# Nanobody edits against an Rha family transcriptional regulator

Target, an Rha family transcriptional regulator from Enterobacterales (possibly one domain of it): MTMQSNNIDLMNDKLVDMVFITEFTGLSDKWFYKLISEGKFPKPIKLGRSSRWKESELKEWLYERIEQSRL

Starting nanobody (VHH), numbered sequentially along the chain: EVQLVESGGGLVQPGGSLRLSCAASGFTSPAVLMAWFRQAPGKEREGVSGIIEALGSTYYADSVKGRFTISSDNAKNTVYLQMNSLRPEDTAVYYCARLTLQPGGDSEAELRIYWGKGTLVTVSS

This is the structural model for those sequences.
Amino acid sequence: MTMQSNNIDLMNDKLVDMVFITEFTGLSDKWFYKLISEGKFPKPIKLGRSSRWKESELKEWLYERIEQSRL
Amino acid sequence: EVQLVESGGGLVQPGGSLRLSCAASGFTSPAVLMAWFRQAPGKEREGVSGIIEALGSTYYADSVKGRFTISSDNAKNTVYLQMNSLRPEDTAVYYCARLTLQPGGDSEAELRIYWGKGTLVTVSS
Repeated sequence: MTMQSNNIDLMNDKLVDMVFITEFTGLSDKWFYKLISEGKFPKPIKLGRSSRWKESELKEWLYERIEQSRL
Repeated sequence: EVQLVESGGGLVQPGGSLRLSCAASGFTSPAVLMAWFRQAPGKEREGVSGIIEALGSTYYADSVKGRFTISSDNAKNTVYLQMNSLRPEDTAVYYCARLTLQPGGDSEAELRIYWGKGTLVTVSS
């Protein structure tokens, strides 16, 4: 699967929060913070006390999981 | 019990259209990706199209781009594949796939794949 979205999607690159990520994946926030601490998920963009991620970063992370599964 | 049920297959003439549906039931984990695969007799199963609804992302194999459209209706837990300009080489059993994530060992996300029973599409020449 080609990672075509990473260069073109800047105009569509929304920010998402941890609530969105946990609802989308079904995984807990605690689990994602562990991944971040281990360098296995992108560090957040800090907006004051709020944490955000680029939607494109979440998509790229997901595609890596899919390619590792050899679908 | 989790279930994926495809429907909408059948016999169609070249140049015709079909719309496949995949209804999901019983799942407690959200789908990170819904996809359509197909397998022609004597061939390996191949990916056709996929959708990440939450991110607004779609994917198409080169062989179907411009002819097939994937869409979803979250209220009905259903994914669709609109197939236009069908060709004899599109003849195959079409399978719906639902991909979910769960925690794996060593802080890795484990991908789970659920398959439907398949629906036959025959494009007669």

Every structure and binding outcome here came from computation, not from experiment.

## I52L and I113V

The first mutant changed the nanobody's I to L at position 52 (CDR2) and I to V at position 113 (CDR3). The predicted effect on binding was strongly detrimental. I52 had rested against the target's F24, L62 and Y63, and I113 against its L71. The mutant could not be placed reliably, so it was unclear which of these conservative edits mattered. The starting design remained the current lead.

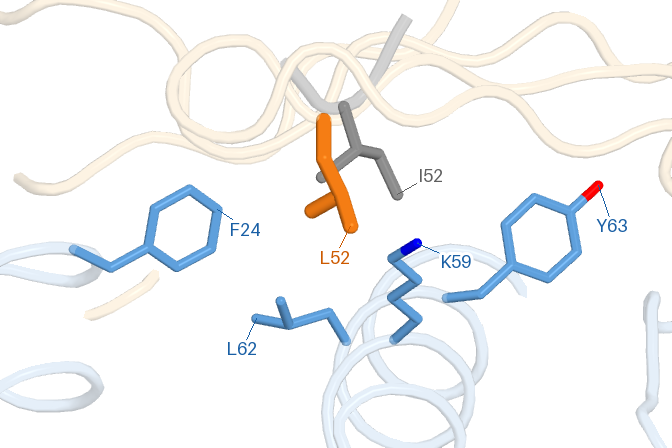
I52L near target F24, K59, L62 and Y63, with the old side chain gray, the new one orange and target residues blue. Only one of the repeated predictions is pictured each time, with dashes for its possible hydrogen bonds; the text follows the consensus of the predictions, so the two can differ.

## A54M and L111V

This mutant changed A to M at position 54 (CDR2) and L to V at position 111 (CDR3). The expected effect on affinity was beneficial. A54 had reached only target F24, whereas M54 also met F20 and E23. V111 kept the contacts with target I66 and S69 and added R65, while the nanobody's L101 gained target L62. The long, flexible methionine plausibly covered more of the aromatic helix face, though either edit could have supplied the gain. Both were carried forward in the current lead.

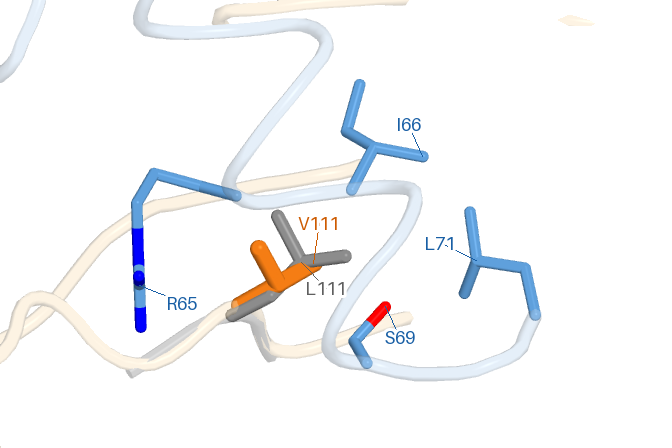
L111V beside target R65, I66, S69 and L71.

## L33G and S107T

As a result of L to G at position 33 (CDR1) and S to T at position 107 (CDR3), predicted affinity decreased. L33 had grazed target I66, and glycine made no lasting contact. T107 traded serine's hydrogen bond to target K34 for one to E38 and leaned on W31 and K34. Elsewhere, the nanobody's I52 gained target L62, but M54 lost E23 and L99 lost L71. Removing the leucine may have loosened support for the binding loops, although the threonine could also have contributed. Neither edit was kept.

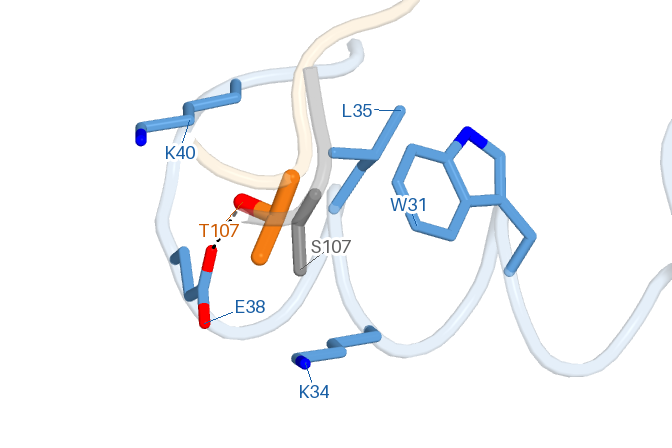
S107T among target W31, K34, L35, E38 and K40.

## P30E and P103V

For P to E at position 30 (CDR1) with P to V at position 103 (CDR3), the direction of predicted binding was downward. P30 had lain against target T25 and G26, while E30 only brushed E23, a like charge. V103 retained target W31 but lost L27. Proline offers both a nonpolar ring and a restrained backbone, and either loop may have missed those properties. The current lead was unchanged.

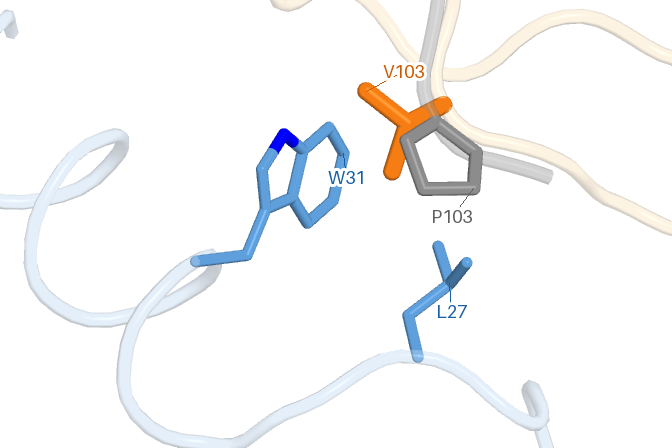
P103V next to target L27 and W31.

## M54Y and L55A

The effect of M to Y at position 54 and L to A at position 55, both in CDR2, on modelled binding was strongly unfavorable. L55 had spanned target F20, F24, E55 and K59, but alanine barely reached the last two. Y54 gave up target E23 and contacted the residues that L55 had covered. The ring thus seemed to shift toward the vacated space without making up for the leucine. Both edits were dropped.

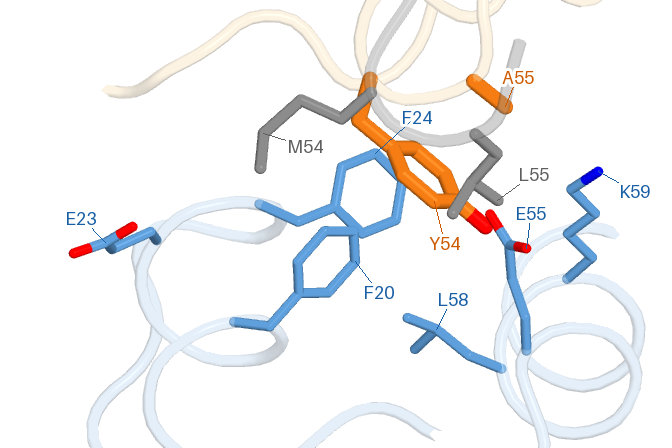
M54Y and L55A with target F20, E23, F24, E55, L58 and K59.

## Q102I and G104N

This CDR3 mutant changed Q to I at position 102 and G to N at position 104. The expected effect on affinity was detrimental. The original residues had only skimmed target L27 and W31, respectively, and neither replacement held a contact. Their neighbors suffered too: P103 lost target W31, and D106 and S107 lost hydrogen bonds to target K40 and K34. This suggested a change in loop shape, perhaps because glycine allows a turn that other residues resist. The current lead stood.

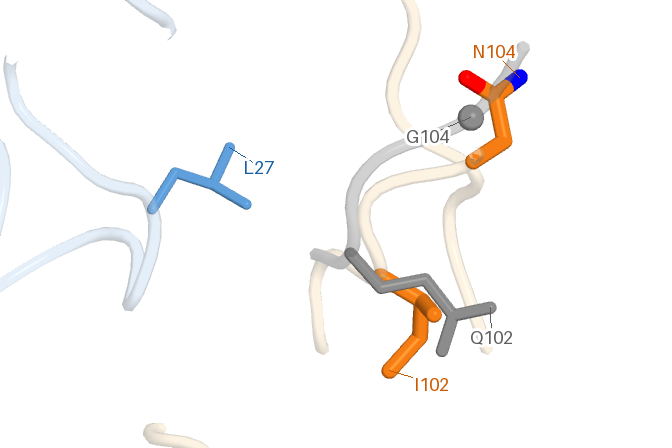
Q102I and G104N near target L27.

## I52G and L55W

With I to G at position 52 and L to W at position 55, predicted affinity decreased sharply. In the current lead, I52 touched target F24 and Y63, and L55 sat among F20, F24, E55 and K59. No dependable bound arrangement emerged for the mutant. Glycine may have left a hollow in this CDR2 cluster while tryptophan crowded it, but that was an inference from size alone. Neither edit was retained.

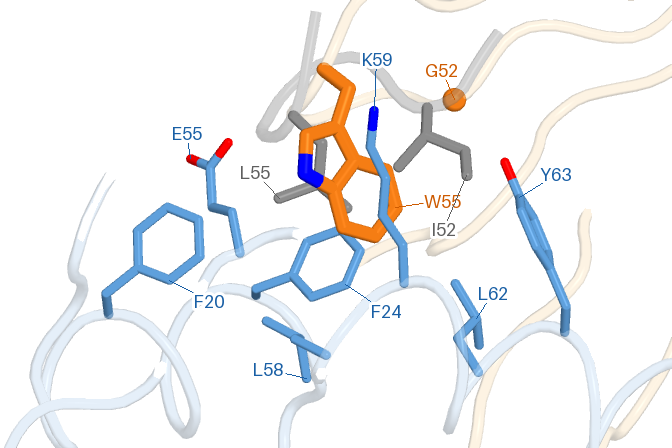
L55W and I52G with target F20, F24, E55, L58, K59, L62 and Y63.

## I52M and L101N

Changing I to M at position 52 (CDR2) and L to N at position 101 (CDR3) sent predicted binding steeply downward. L101 had nestled among target T25, L27, W61 and L62. N101 instead hydrogen-bonded to the T25 backbone and touched G26. M52 kept target F24 and Y63 and added K59 and L62.

The nanobody also shifted: its L33 gained target L62, Y63 and I66, while P30 lost G26 and M54 lost F20 and E23. A polar amide was probably a poor substitute in the hydrophobic site, though the methionine could not be excluded as a cause. The mutant was set aside.

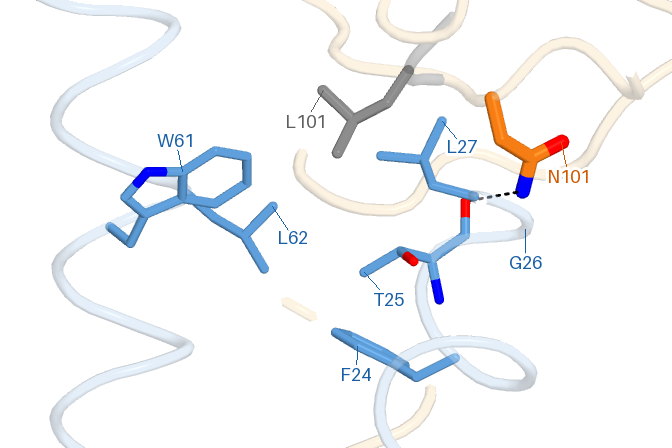
L101N with target F24, T25, G26, L27, W61 and L62.

## L55V and P103V

The predicted effect of L to V at position 55 (CDR2) and P to V at position 103 (CDR3) was unfavorable. V55 still met target F20, E55 and K59 but no longer reached F24. V103 again held target W31 and lost L27. Each valine preserved hydrophobic character yet gave up a nonpolar partner, suggesting that reach and shape mattered too. The current lead stayed in place.

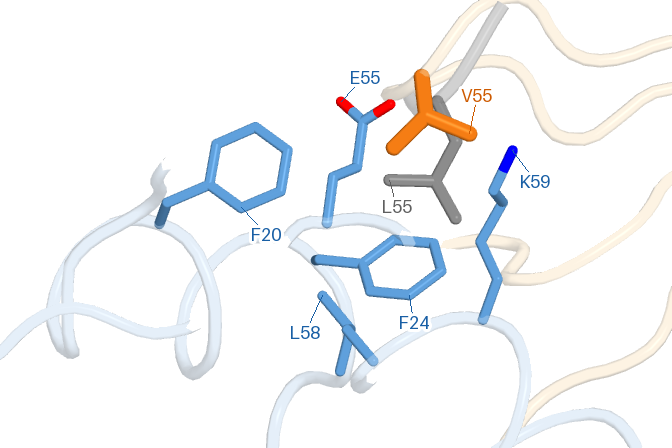
L55V beside target F20, F24, E55, L58 and K59.

## L33M and I113V

This mutant changed L to M at position 33 (CDR1) and I to V at position 113 (CDR3). The expected effect on affinity was beneficial. Where L33 had just grazed target I66, M33 settled against both Y63 and I66. V113 kept target L71, which the nanobody's framework F37 now also touched, while M54 lost target E23.

Methionine's reach and valine's smaller bulk may each have improved the fit along the target's C-terminal end. Both edits entered the current lead. Since V113 was acceptable here, I52L became the likelier cause of the first mutant's decline.

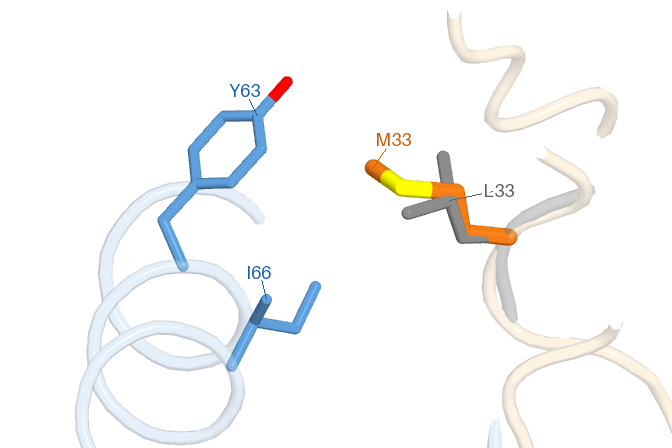
L33M next to target Y63 and I66.

## V32W and L55Y

As a result of V to W at position 32 (CDR1) and L to Y at position 55 (CDR2), modelled affinity fell greatly. V32 had touched target F24 and L62, and L55 had shared F24 while also meeting F20, E55 and K59. The mutant had no trustworthy docked position. Two large rings around the same phenylalanine may have exceeded the available room. Both edits were discarded.

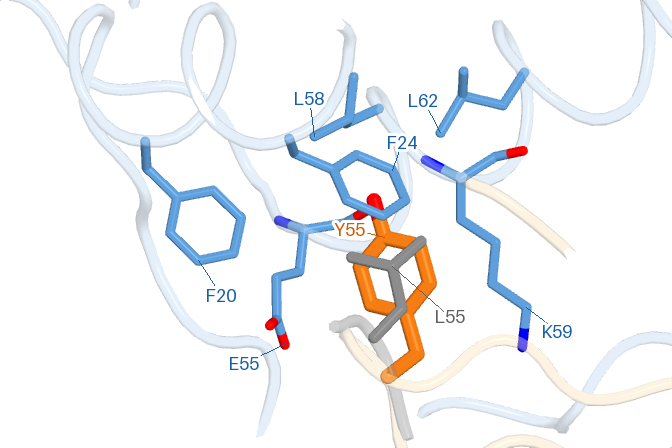
L55Y with target F20, F24, E55, L58, K59 and L62.

## A31V and S107T

For A to V at position 31 (CDR1) with S to T at position 107 (CDR3), predicted binding moved downward. Position 31 stayed at the fringe of target F24. T107 kept serine's hydrogen bond to target E38, added one to K40 and rested against K34 and E38, while the nanobody's M33 lost target I66. These contacts did not clearly explain the decline, and an extra hydrogen bond was evidently no guarantee of improvement. The current lead was retained.

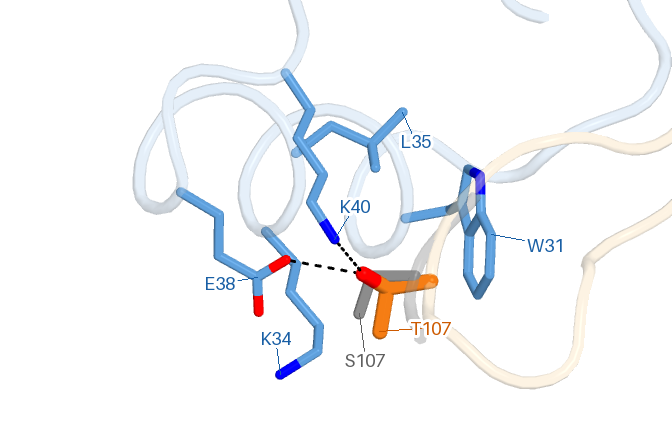
S107T with target W31, K34, L35, E38 and K40.

## L101Y and S107I

The effect of L to Y at position 101 and S to I at position 107, both in CDR3, on predicted binding was severely detrimental. L101 had filled the site formed by target T25, L27, W61 and L62, and S107 had hydrogen-bonded to E38. The mutant's placement was too uncertain to assign contacts. Tyrosine may have been too bulky for the leucine's site, and isoleucine had no hydroxyl to offer the glutamate. Neither edit went forward.

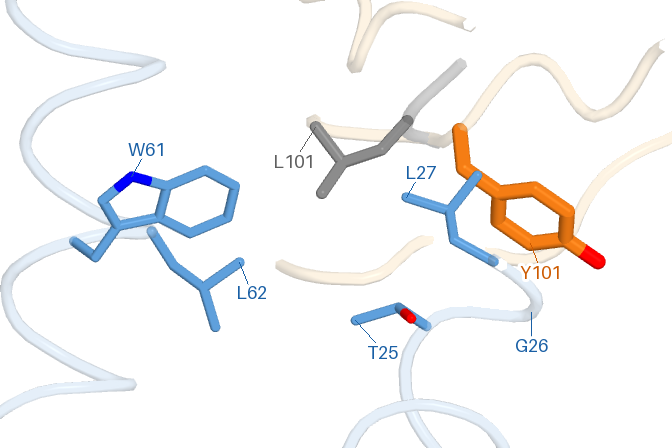
L101Y among target T25, G26, L27, W61 and L62.

## V32T and M54L

This mutant changed V to T at position 32 (CDR1) and M to L at position 54 (CDR2). The expected effect on affinity was adverse. T32 preserved the contacts with target F24 and L62 but brought a hydroxyl to that nonpolar surface. L54 kept target F24 and fell short of F20, and the nanobody's P30 lost target G26. Added polarity and reduced reach were both plausible costs. The current lead did not change.

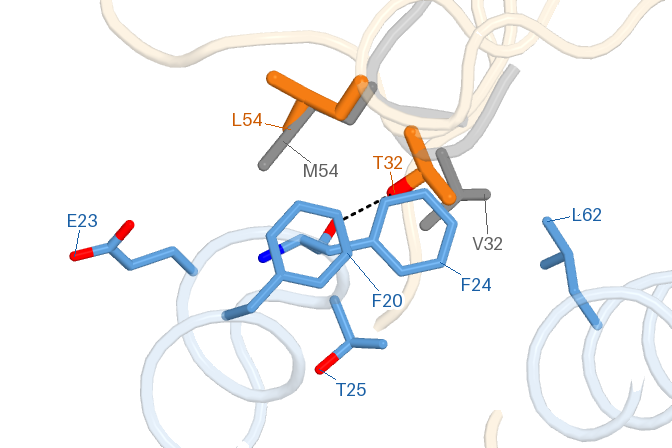
V32T and M54L with target F20, E23, F24, T25 and L62.

## A109T and R112E

With A to T at position 109 and R to E at position 112, both in CDR3, predicted affinity increased. A109 had touched target W31, W61 and R65. T109 stayed against W61, let go of R65 and hydrogen-bonded to W31, plausibly because a small hydroxyl-bearing side chain suited the tryptophan's ring NH. Position 112 had no persistent target contact before or after, although its charge reversal could have acted indirectly. Both edits joined the current lead.

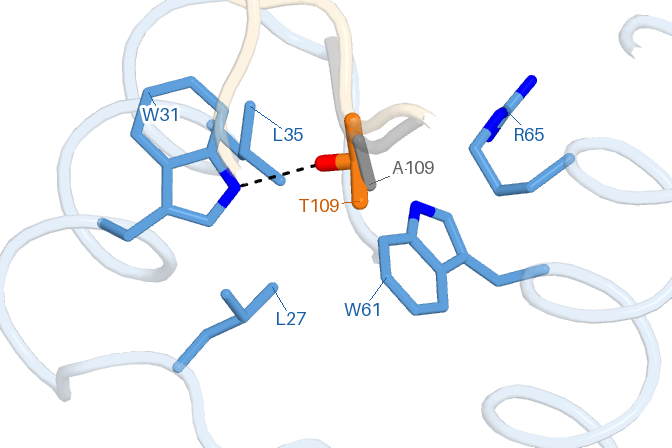
A109T with target L27, W31, L35, W61 and R65.

## M54L and Y59W

Changing M to L at position 54 and Y to W at position 59, both in CDR2, moved predicted binding far downward. L54 again lost target F20, while W59 made fuller contact with target Y63 than Y59 had. The nanobody's S107 gained a hydrogen bond to target K34 and T109 reached R65, but L99 lost L71. The recurring loss of F20 suggested that methionine's length was useful, though the contacts did not account for so large a drop. The mutant was not kept.

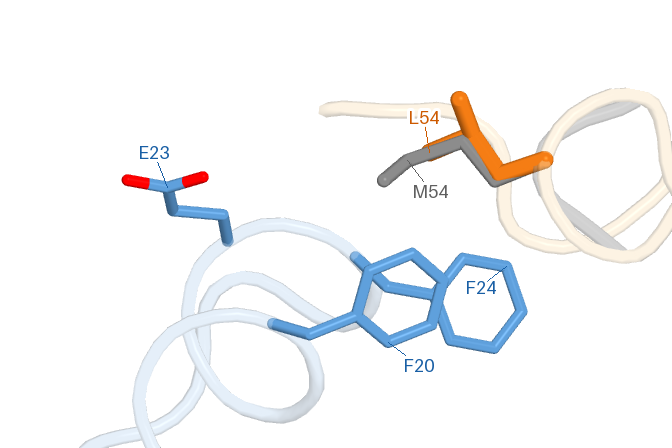
M54L beside target F20, E23 and F24.

## L99Q and D106N

The predicted effect of L to Q at position 99 and D to N at position 106, both in CDR3, was detrimental. Q99 kept target L71 but lost I66. N106 preserved the backbone hydrogen bond to target K40 while removing a negative charge near that lysine. Either poorer hydrophobic coverage or weaker charge attraction could have been responsible. The current lead held.

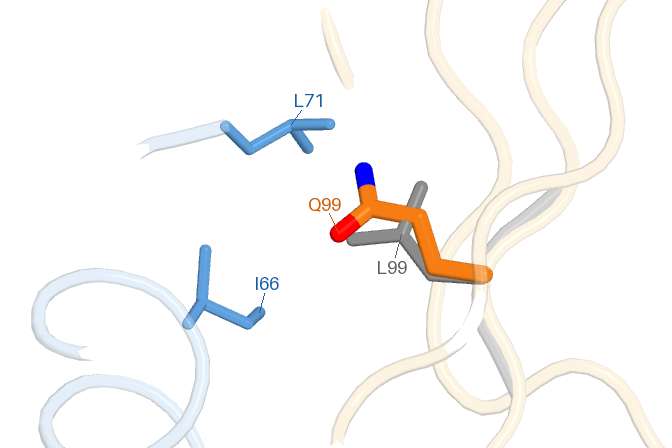
L99Q next to target I66 and L71.

## D106Y and T109Y

This CDR3 mutant changed D to Y at position 106 and T to Y at position 109. The expected effect on affinity was strongly detrimental. Y106 lost the backbone hydrogen bond to target K40. Y109 lay against target L35, W61 and R65 and hydrogen-bonded to R65 instead of W31. The nanobody's S107 lost its bond to target E38, and E108 came close to that like charge. The rings probably displaced the loop from its polar partners. Neither edit was adopted.

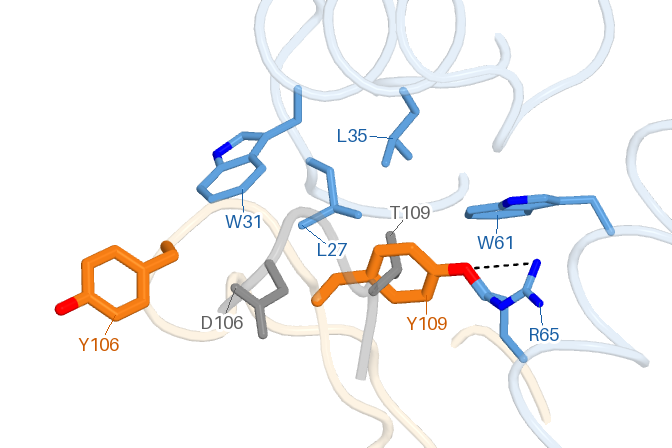
T109Y and D106Y with target L27, W31, L35, W61 and R65.

## What the target wants from a binder

The best design combined L33M, A54M, A109T, L111V, R112E and I113V. Its complex was modelled with confidence, and it was predicted to bind far better than the start.

Final nanobody: EVQLVESGGGLVQPGGSLRLSCAASGFTSPAVMMAWFRQAPGKEREGVSGIIEMLGSTYYADSVKGRFTISSDNAKNTVYLQMNSLRPEDTAVYYCARLTLQPGGDSETEVEVYWGKGTLVTVSS

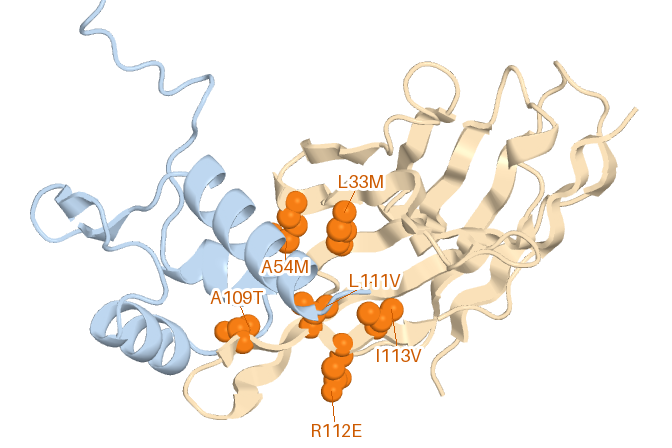
The whole final complex, with the target pale blue, the nanobody pale orange and side chains that differ from the start as orange spheres.

Edits always came in pairs, so individual preferences remained inferences. The predictions favored medium-sized hydrophobic side chains over the target's F20, F24, L62 and Y63, supplied by the nanobody's V32, I52, M54 and L55. Every mutant that replaced I52 or L55 fared worse, even with a close relative. Beside this cluster, the nanobody's P30 met target G26 and S57 hydrogen-bonded to target K59.

In CDR3, the predictions favored L101 among target T25, L27, W61 and L62, with P103 against L27 and W31. The nanobody's L99, V111, V113 and framework F37 together covered the target's R65, I66, S69 and L71. M33 arrived with an improvement, but was not among the final model's main contacts.

The polar edge favored small hydroxyl groups and acids: the nanobody's S107 bonded to target E38 and T109 to W31, while D106 made a backbone hydrogen bond and E108 a salt bridge with target K40.

The predictions argued against large aromatics at nanobody positions 32, 54, 55, 101, 106 and 109, polar replacements at 32, 99 and 101, and even threonine at 107. They also favored leaving the loop prolines and G104 alone. Modest adjustments around an intact hydrophobic core did best, and added contacts alone did not ensure better predicted binding.